Target, rubrerythrin: MSKYEGTQTEKNLQAAFAGESQARNKYTYFASKAKKEGFEQIAAMFLKTADNEKEHAKMWFKELNGIGDTAENLKAAADGENYEWTDMYEDFAKTADKEGFPELAIKFRAVAAIEKHHEERYRALLKNVEMQQVFEKSEVKVWECRNCGHIIVGTKAPEVCPVCAHPQSYFEIHAENY

Starting binder: GFLENFLKKYILLERLAVKYGLSEDDFSDFFEALLNEMVEMLLAGNDTMTDDEFYDFFDDFFNQ

Predicted structure:
Amino acid sequence: MSKYEGTQTEKNLQAAFAGESQARNKYTYFASKAKKEGFEQIAAMFLKTADNEKEHAKMWFKELNGIGDTAENLKAAADGENYEWTDMYEDFAKTADKEGFPELAIKFRAVAAIEKHHEERYRALLKNVEMQQVFEKSEVKVWECRNCGHIIVGTKAPEVCPVCAHPQSYFEIHAENY
Amino acid sequence: GFLENFLKKYILLERLAVKYGLSEDDFSDFFEALLNEMVEMLLAGNDTMTDDEFYDFFDDFFNQ
């Protein structure tokens, strides 16, 4: 918890984080519209401002102690996704149905299904970090360098990519996405 | 059911986005179109989009 716990300043930091985050997102959507309409300079200005709002949001989030180590952040992300798909979106879908918005209710539940998928992925990644299995597996795997695409077969990602010299941190399990 | 089928199509979209280097805008635009189409199918009594239907929808969306 932050040193502001239980204060109005904590609430103000939360509101500032939320407001900056919303503005950042909205400005990226405005930039997309401006670009489609042929206003490249205006689109660039929206994106520049969106980057500033992102940095403001990050500053407040740090005051709230929102960023921990990777394991802590994976857990926080997974817990957030769990709340969204188990409680929040189901409640919103039920309300939308009651109020006469059945298409939106279906969309809330569809998004919830994606959030469940996100939670499952975050918890798998958390387990890998906790078990020290991000760059080493119990079985032989095919590893790929994220920088140059080099493929290596083994139980452990190399310390250094033999092609591009990038460190072990650039290796991941090779996945076919075609 | 519908939710399982939708999630499978979402995963296919994620894979295609990497394969074709879709911009964030292209991904967002197609995601919205896909969700709208699958909701319309469901309300018309069809809870399943096949993989062939998905790929046709994707190709049509980007190759008008």
């Amino acid at each position: 918890m932050s040193k502001y716990e239980g204060t109005q300043t904590e609430k103000n930091l939360q509101a500032a984080f939320a407001g900056e985050s919303q503005a950042r997102n909205k400005y990226t959507y405005f930039a997309s519209k401006a670009k489609k309409e042929g206003f490249e300079q205006i689109a660039a200005m929206f994106l520049k401002t969106a980057d500033n709002e992102k940095e403001h949001a990050k500053m407040w989030f740090k005051e709230l102690n929102g960023i921990g180590d990777t394991a802590e952040n994976l857990k926080a992300a997974a817990d957030g996704e769990n709340y969204e798909w188990t409680d929040m979106y189901e409640d919103f879908a039920k309300t939308a149905d009651k109020e006469g918005f059945p298409e939106l209710a279906i969309k809330f539940r569809a998004v919830a299904a994606i959030e469940k998928h996100h939670e499952e992925r975050y918890r798998a990644l958390l387990k890998n970090v906790e078990m020290q299995q991000v760059f080493e597996k119990s079985e032989v795997k095919v590893w790929e360098c994220r920088n140059c695409g080099h493929i290596i077969v083994g139980t452990k990602a190399p310390e250094v990519c033999p092609v591009c010299a990038h460190p072990q941190s650039y290796f991941e399990i090779h996945a076919e996405n075609y | 059911g519908f939710l399982e089928n939708f999630l499978k199509k979402y995963i296919l979209l994620e894979r295609l986005a990497v394969k074709y280097g879709l911009s964030e805008d292209d991904f967002s635009d197609f995601f919205e179109a896909l969700l709208n189409e699958m909701v319309e199918m469901l309300l018309a009594g069809n809870d399943t989009m096949t993989d062939d239907e998905f790929y046709d929808f994707f190709d049509d969306f980007f190759n008008q």

The site is a mostly helical surface of the target. Binder helices 1 and 2 lie against its Ile106, Ala110, Ile114 and His117, with charged target residues such as Lys36, Glu103, Lys107 and Arg109 nearby. All structures and binding effects described here are computed, and none is measured. Each trial alters the parent sequence, the best binder up to that point, and changed residues always belong to the binder.

## Trial 1: positions 6 and 7

Phe6→Tyr/Leu7→His changes helix 1, where Phe6 rests on target Ala110 and Ile114, and Leu7 on target His117. Predicted affinity decreases sharply, and the parent sequence stays. No reliable complex emerges, perhaps because both changes bring polar groups into a largely nonpolar contact.

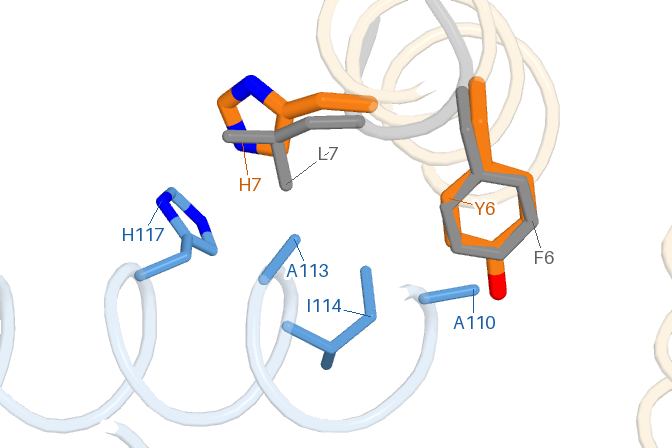
Phe6→Tyr/Leu7→His beside target Ala110, Ala113, Ile114 and His117, with old side chains gray, new ones orange and target residues blue. The close-ups each come from a single predicted structure, whose polar contacts are dashed; a bond that most other predictions lack is treated as absent in the text.

## Trial 2: positions 31, 35, 42 and 43

Phe31→Val/Leu35→Pro/Leu42→Trp/Leu43→Ala replaces helix 2 residues that together cover target Glu103, Ile106, Lys107 and Ile114. The variant is predicted to bind far worse and is dropped. Its placement is uncertain. Proline probably disrupts the helix, while valine and alanine offer less packing surface.

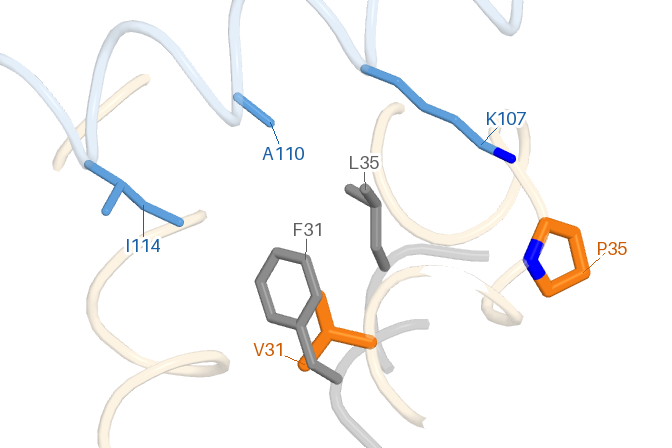
Leu35→Pro and Phe31→Val, overlaid on the parent's pose, with target Lys107, Ala110 and Ile114.

## Trial 3: positions 3, 14, 39 and 43

In Leu3→Ile/Glu14→Ser/Val39→Ser/Leu43→Gln, the original Leu3 touches target Arg109, Glu14 pairs with target Arg121, and Val39 and Leu43 meet target Glu103 and Ile106. Predicted binding is much weaker, so none is kept. The binder finds no dependable position, plausibly because it gives up a salt bridge and nonpolar cover together.

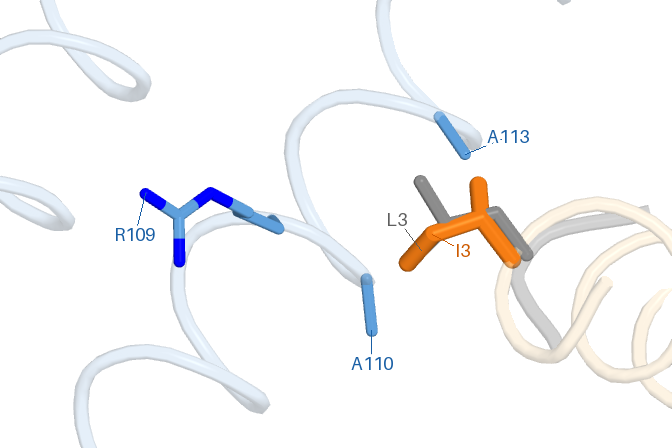
Leu3→Ile with target Arg109, Ala110 and Ala113.

## Trial 4: positions 3, 14 and 25

Leu3→Met/Glu14→Gln/Asp25→Leu alters the packing against target Arg109, the salt bridge to target Arg121 and a hydrogen bond to target Ser32. The set is predicted to be very harmful and is discarded. Met3 additionally reaches target Ala110, but Gln14 makes no lasting contact and Leu25 merely leans on the serine. The lost polar bonds likely outweigh the added packing.

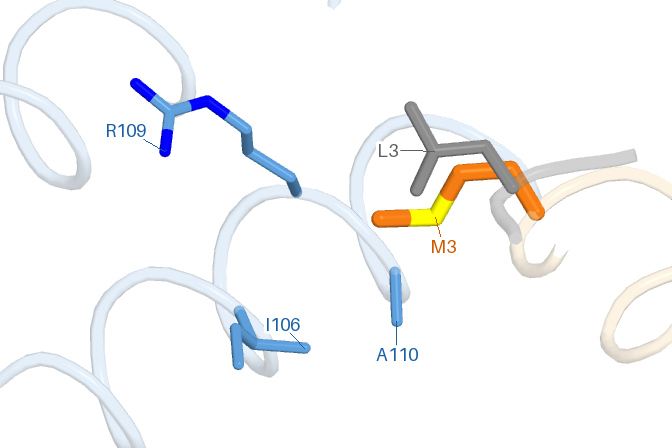
Leu3→Met with target Ile106, Arg109 and Ala110.

## Trial 5: positions 11 and 19

Ile11→Val/Lys19→Arg changes a residue resting on target His117 and another grazing target Asn177. Predicted affinity is essentially unchanged, and the parent sequence stands. The shorter Val11 hardly reaches the histidine, while Arg19 lies against target Tyr178. These effects may cancel, or both may be small.

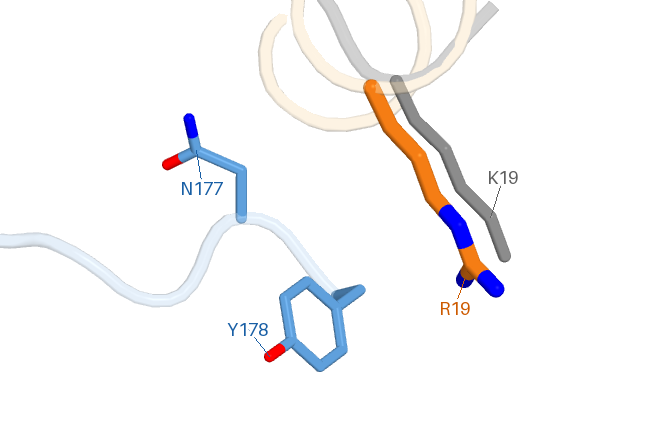
Lys19→Arg with target Asn177 and Tyr178.

## Trial 6: positions 15, 18, 22 and 44

Of the residues replaced in Arg15→Glu/Val18→Glu/Leu22→Phe/Ala44→Gln, only Arg15 has a steady partner, target Asn177. The changes are predicted to be harmless but bring no clear gain and are not adopted. Glu15 keeps that contact, Glu18 brushes the same asparagine, and the others stay clear. These peripheral positions appear tolerant.

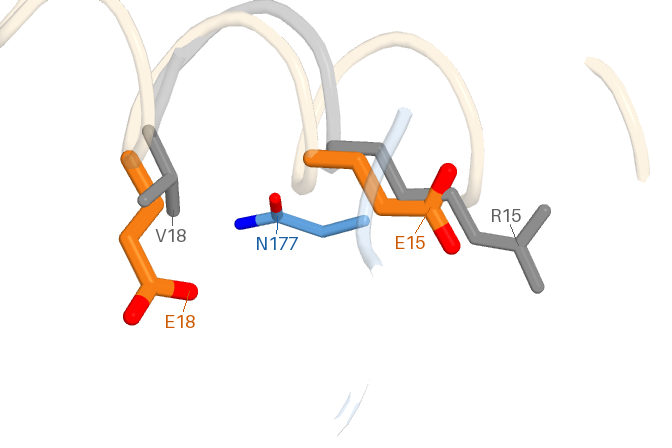
Arg15→Glu and Val18→Glu with target Asn177.

## Trial 7: positions 6, 15 and 31

Phe6→Ala/Arg15→Glu/Phe31→Lys replaces two rings that meet target Ile114, along with the arginine beside target Asn177. Predicted affinity decreases greatly, and the variant is rejected. It has no credible bound arrangement. Since Glu15 is tolerated in trial 6, removing the rings from the nonpolar patch is the likelier cause.

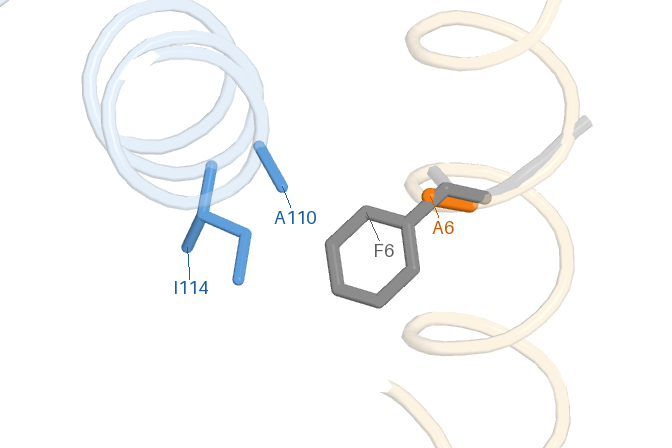
Phe6→Ala, overlaid on the parent's pose, with target Ala110 and Ile114.

## Trial 8: positions 2, 6, 19 and 42

In Phe2→Ile/Phe6→Leu/Lys19→Asn/Leu42→Phe, the outgoing Phe2 and Leu42 contact target Ile106, Phe6 covers target Ala110 and Ile114, and Lys19 skims target Asn177. This binder is predicted to bind much worse, leaving the parent sequence in place. No trustworthy complex forms. The three packing positions remain hydrophobic, which suggests that shape also matters.

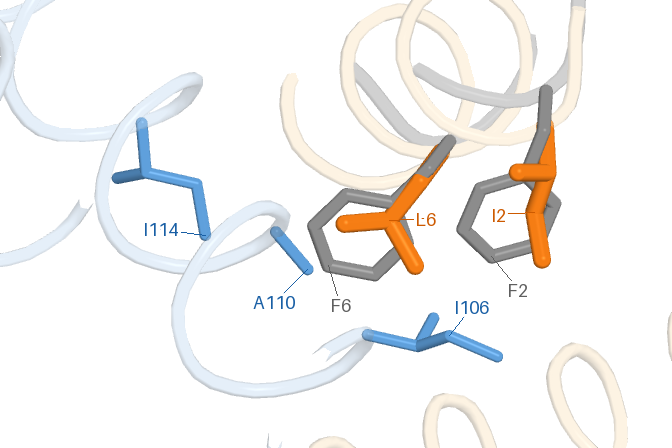
Phe6→Leu and Phe2→Ile with target Ile106, Ala110 and Ile114.

## Trial 9: positions 3 and 29

Leu3→Tyr/Asp29→Glu changes the leucine against target Arg109 and the acid paired with target Lys36. Predicted affinity increases, and the variant becomes the parent sequence. Tyr3 spans target Ile106, Arg109 and Ala110, and binder Leu7 now also reaches target Ile114. Glu29 preserves the salt bridge, so the broader packing of the ring is the likelier source, although neither change is tested alone.

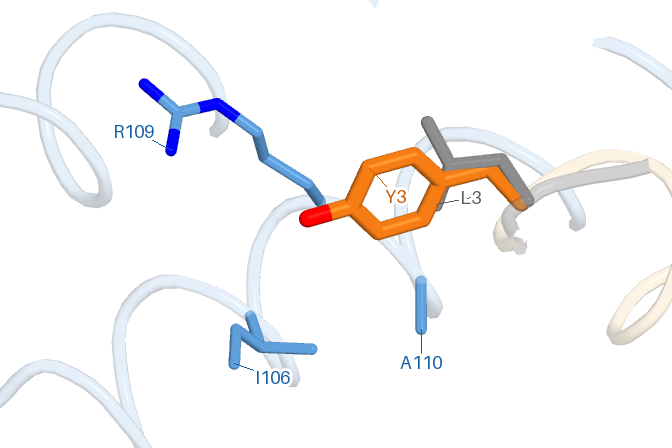
Leu3→Tyr with target Ile106, Arg109 and Ala110.

## Trial 10: positions 6, 29, 42 and 44

Phe6→Trp/Glu29→Asp/Leu42→Lys/Ala44→Asn alters the ring on target Ala110 and Ile114, the partner of target Lys36, a leucine on target Ile106 and an alanine with no steady contact. Predicted binding is stronger, and all four changes carry forward.

Trp6 retains the packing and hydrogen-bonds to the backbone of target Ala110, a bond phenylalanine cannot make and a plausible contributor to the gain. Asp29 keeps the salt bridge, and Lys42 still meets the isoleucine, presumably through its hydrocarbon stem. Asn44 stays clear, and binder Leu7 loses target Ile114.

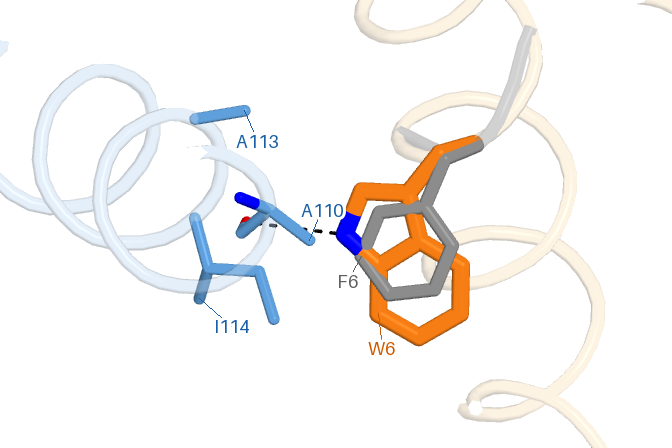
Phe6→Trp with target Ala110, Ala113 and Ile114.

## Trial 11: positions 2, 18, 35 and 39

Phe2→Val/Val18→Tyr/Leu35→Gln/Val39→Tyr replaces a residue grazing target Asn177, at position 18, and three that together contact target Glu103, Ile106 and Lys107. The combination is predicted to be severely harmful and is set aside. The binding mode is unresolved. Tyrosine may be too bulky for position 39, while Val2 and Gln35 supply less nonpolar surface.

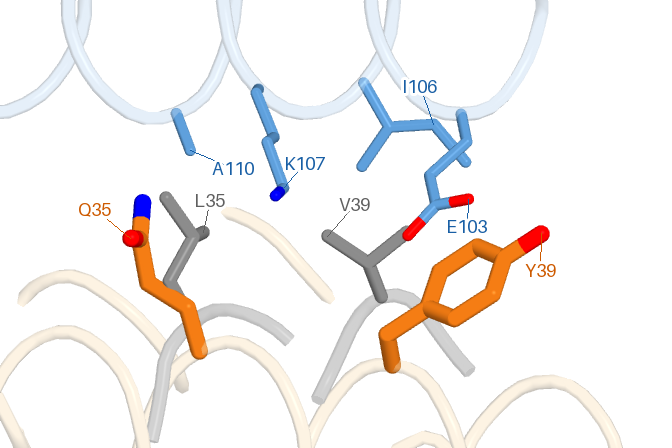
Val39→Tyr and Leu35→Gln with target Glu103, Ile106, Lys107 and Ala110.

## Trial 12: positions 3, 6, 36 and 61

Tyr3→Leu/Trp6→Phe/Asn36→Asp/Phe61→His reverts the two rings around target Ala110, and replaces a hydrogen-bond partner of target Lys107 and a helix 3 residue off the interface. Predicted affinity decreases, so the parent sequence is retained. Leu3 touches only target Arg109, and Phe6 lacks the backbone hydrogen bond. Asp36 forms a salt bridge with target Lys107 but sits near the like-charged target Glu103. The reversions probably contribute, while the acid's net effect is unclear.

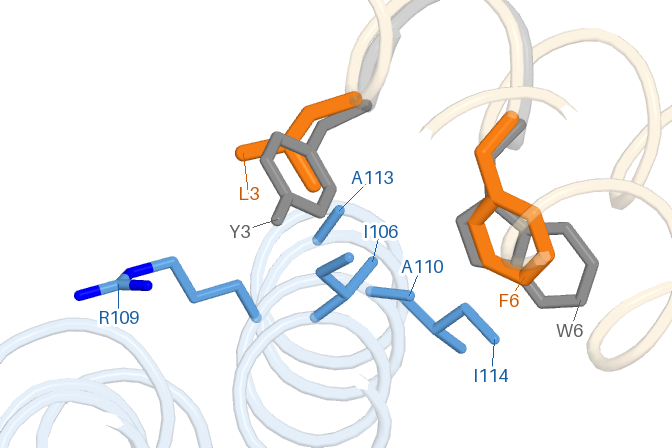
Tyr3→Leu and Trp6→Phe with target Ile106, Arg109, Ala110, Ala113 and Ile114.

## Trial 13: positions 7, 31 and 39

In Leu7→Trp/Phe31→Ile/Val39→Glu, Leu7 starts against target His117, Phe31 against target Ile114, and Val39 against target Glu103, Ile106 and Lys107. Predicted binding is far weaker, and nothing carries forward. The binder cannot be placed reliably. Glu39 would bring negative charge beside the target's glutamate and isoleucine, and the other changes may spoil the fit.

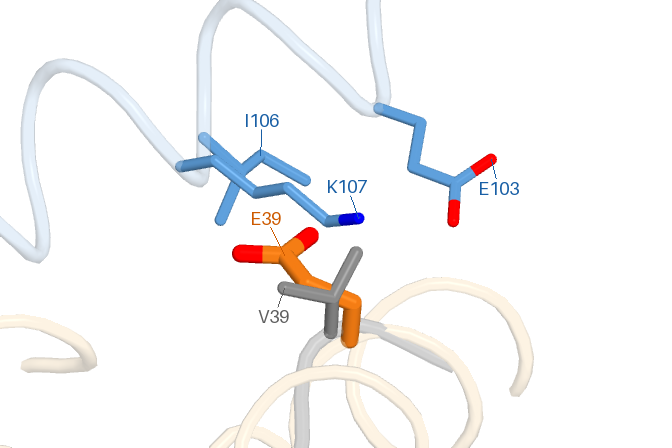
Val39→Glu, overlaid on the parent's pose, with target Glu103, Ile106 and Lys107.

## Trial 14: positions 2, 19 and 35

Phe2→Gly/Lys19→Arg/Leu35→Val changes residues that respectively rest on target Ile106, graze target Asn177 and lie along target Lys107. The variant is predicted to bind worse and is not kept. Gly2 loses its contact, Val35 still meets the lysine, and Arg19 brushes target Asn177 and Tyr178. Arg19 is tolerated in trial 5, so the smaller residues at 2 and 35 are likelier causes.

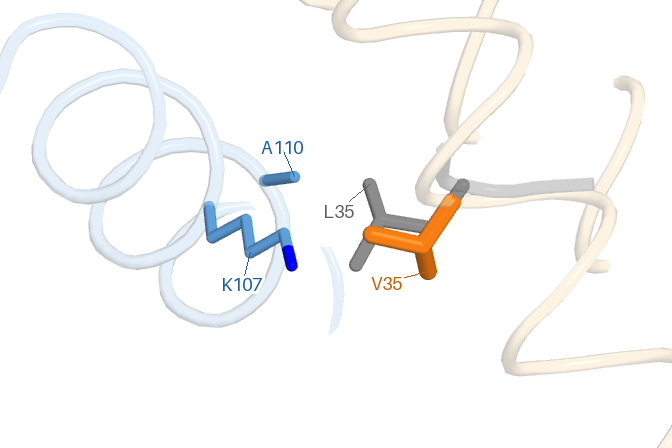
Leu35→Val with target Lys107 and Ala110.

## Trial 15: positions 18 and 42

Val18→Asn/Lys42→Trp replaces a marginal neighbor of target Asn177 and the lysine on target Ile106. The pair is predicted to be harmful, and the parent sequence remains. Asn18 has no steady partner. Trp42 contacts the isoleucine, but binder Leu43 no longer does, suggesting that the large ring crowds out its neighbor.

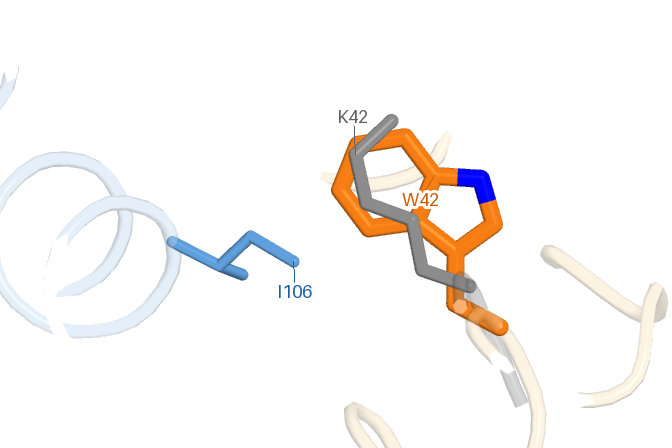
Lys42→Trp with target Ile106.

## Trial 16: positions 25 and 31

Asp25→His/Phe31→Met changes the hydrogen-bond partner of target Ser32 and a ring on target Ile114. Predicted binding is weaker, and both changes are dropped. Neither new residue holds a steady contact. Binder Val18 and Lys19 settle against target Asn177 and Tyr178, respectively, but these peripheral contacts apparently do not compensate.

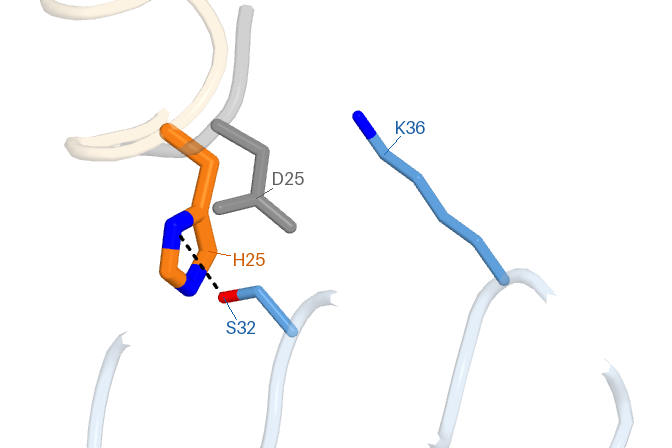
Asp25→His with target Ser32 and Lys36.

## Trial 17: positions 15, 36 and 57

In Arg15→Glu/Asn36→Asp/Phe57→Leu, Arg15 initially touches target Asn177, Asn36 hydrogen-bonds to target Lys107, and Phe57 lies off the interface in helix 3. Predicted affinity increases, and the variant becomes the parent sequence. Asp36 forms a salt bridge with the lysine, while Glu15 and Leu57 make no steady contact. The charge pair is a plausible cause but is not isolated. Trial 12 also has it, though there Tyr3 and Trp6 are absent and the acid lies close to target Glu103.

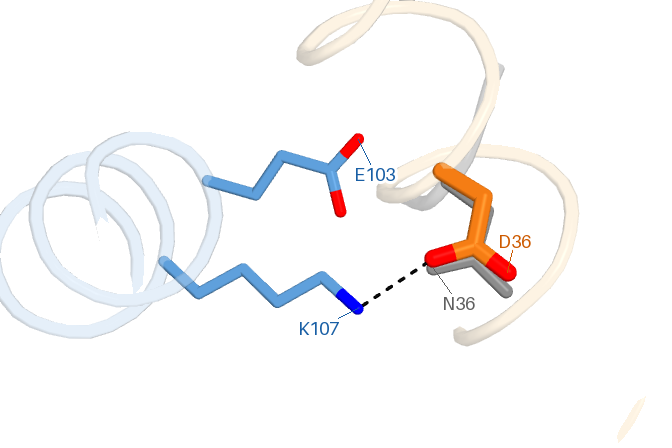
Asn36→Asp with target Glu103 and Lys107.

## The resulting design

The best design comes from trial 17. It has a confidently modelled interface and is predicted to bind far better than the starting binder, from which it differs by Leu3→Tyr/Phe6→Trp/Arg15→Glu/Asn36→Asp/Leu42→Lys/Ala44→Asn/Phe57→Leu.

Final binder: GFYENWLKKYILLEELAVKYGLSEDDFSDFFEALLDEMVEMKLNGNDTMTDDEFYDLFDDFFNQ

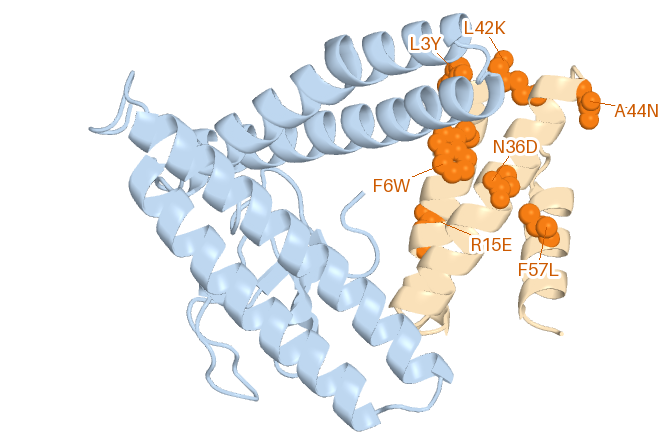
The final complex, with the target pale blue, the binder pale orange and side chains that differ from the start as orange spheres.

## What the target wants

The predictions favor aromatic cover over target Ile106, Ala110 and Ile114, supplied by binder Phe2, Tyr3, Trp6, Tyr10 and Phe31, with Trp6 also bonding to the target backbone. Aliphatic residues complete the surface: binder Leu7 and Ile11 on target His117, and binder Leu35, Val39 and Leu43 along target Glu103, Ile106 and Lys107. Binder position 42 accommodates leucine or lysine.

Around this core, the predictions favor acids: binder Asp25 for target Ser32, Asp29 or Glu29 for target Lys36, and Asp36 for target Lys107. Binder positions 15, 18, 19, 22 and 44 appear more permissive.

The predictions disfavor smaller residues at binder positions 2, 6 and 31, polar or bulky ones at 7 and 39, large rings at 42, proline within helix 2 and loss of the hydrogen bond at 25. Because every trial combines changes, each single-position preference remains an inference.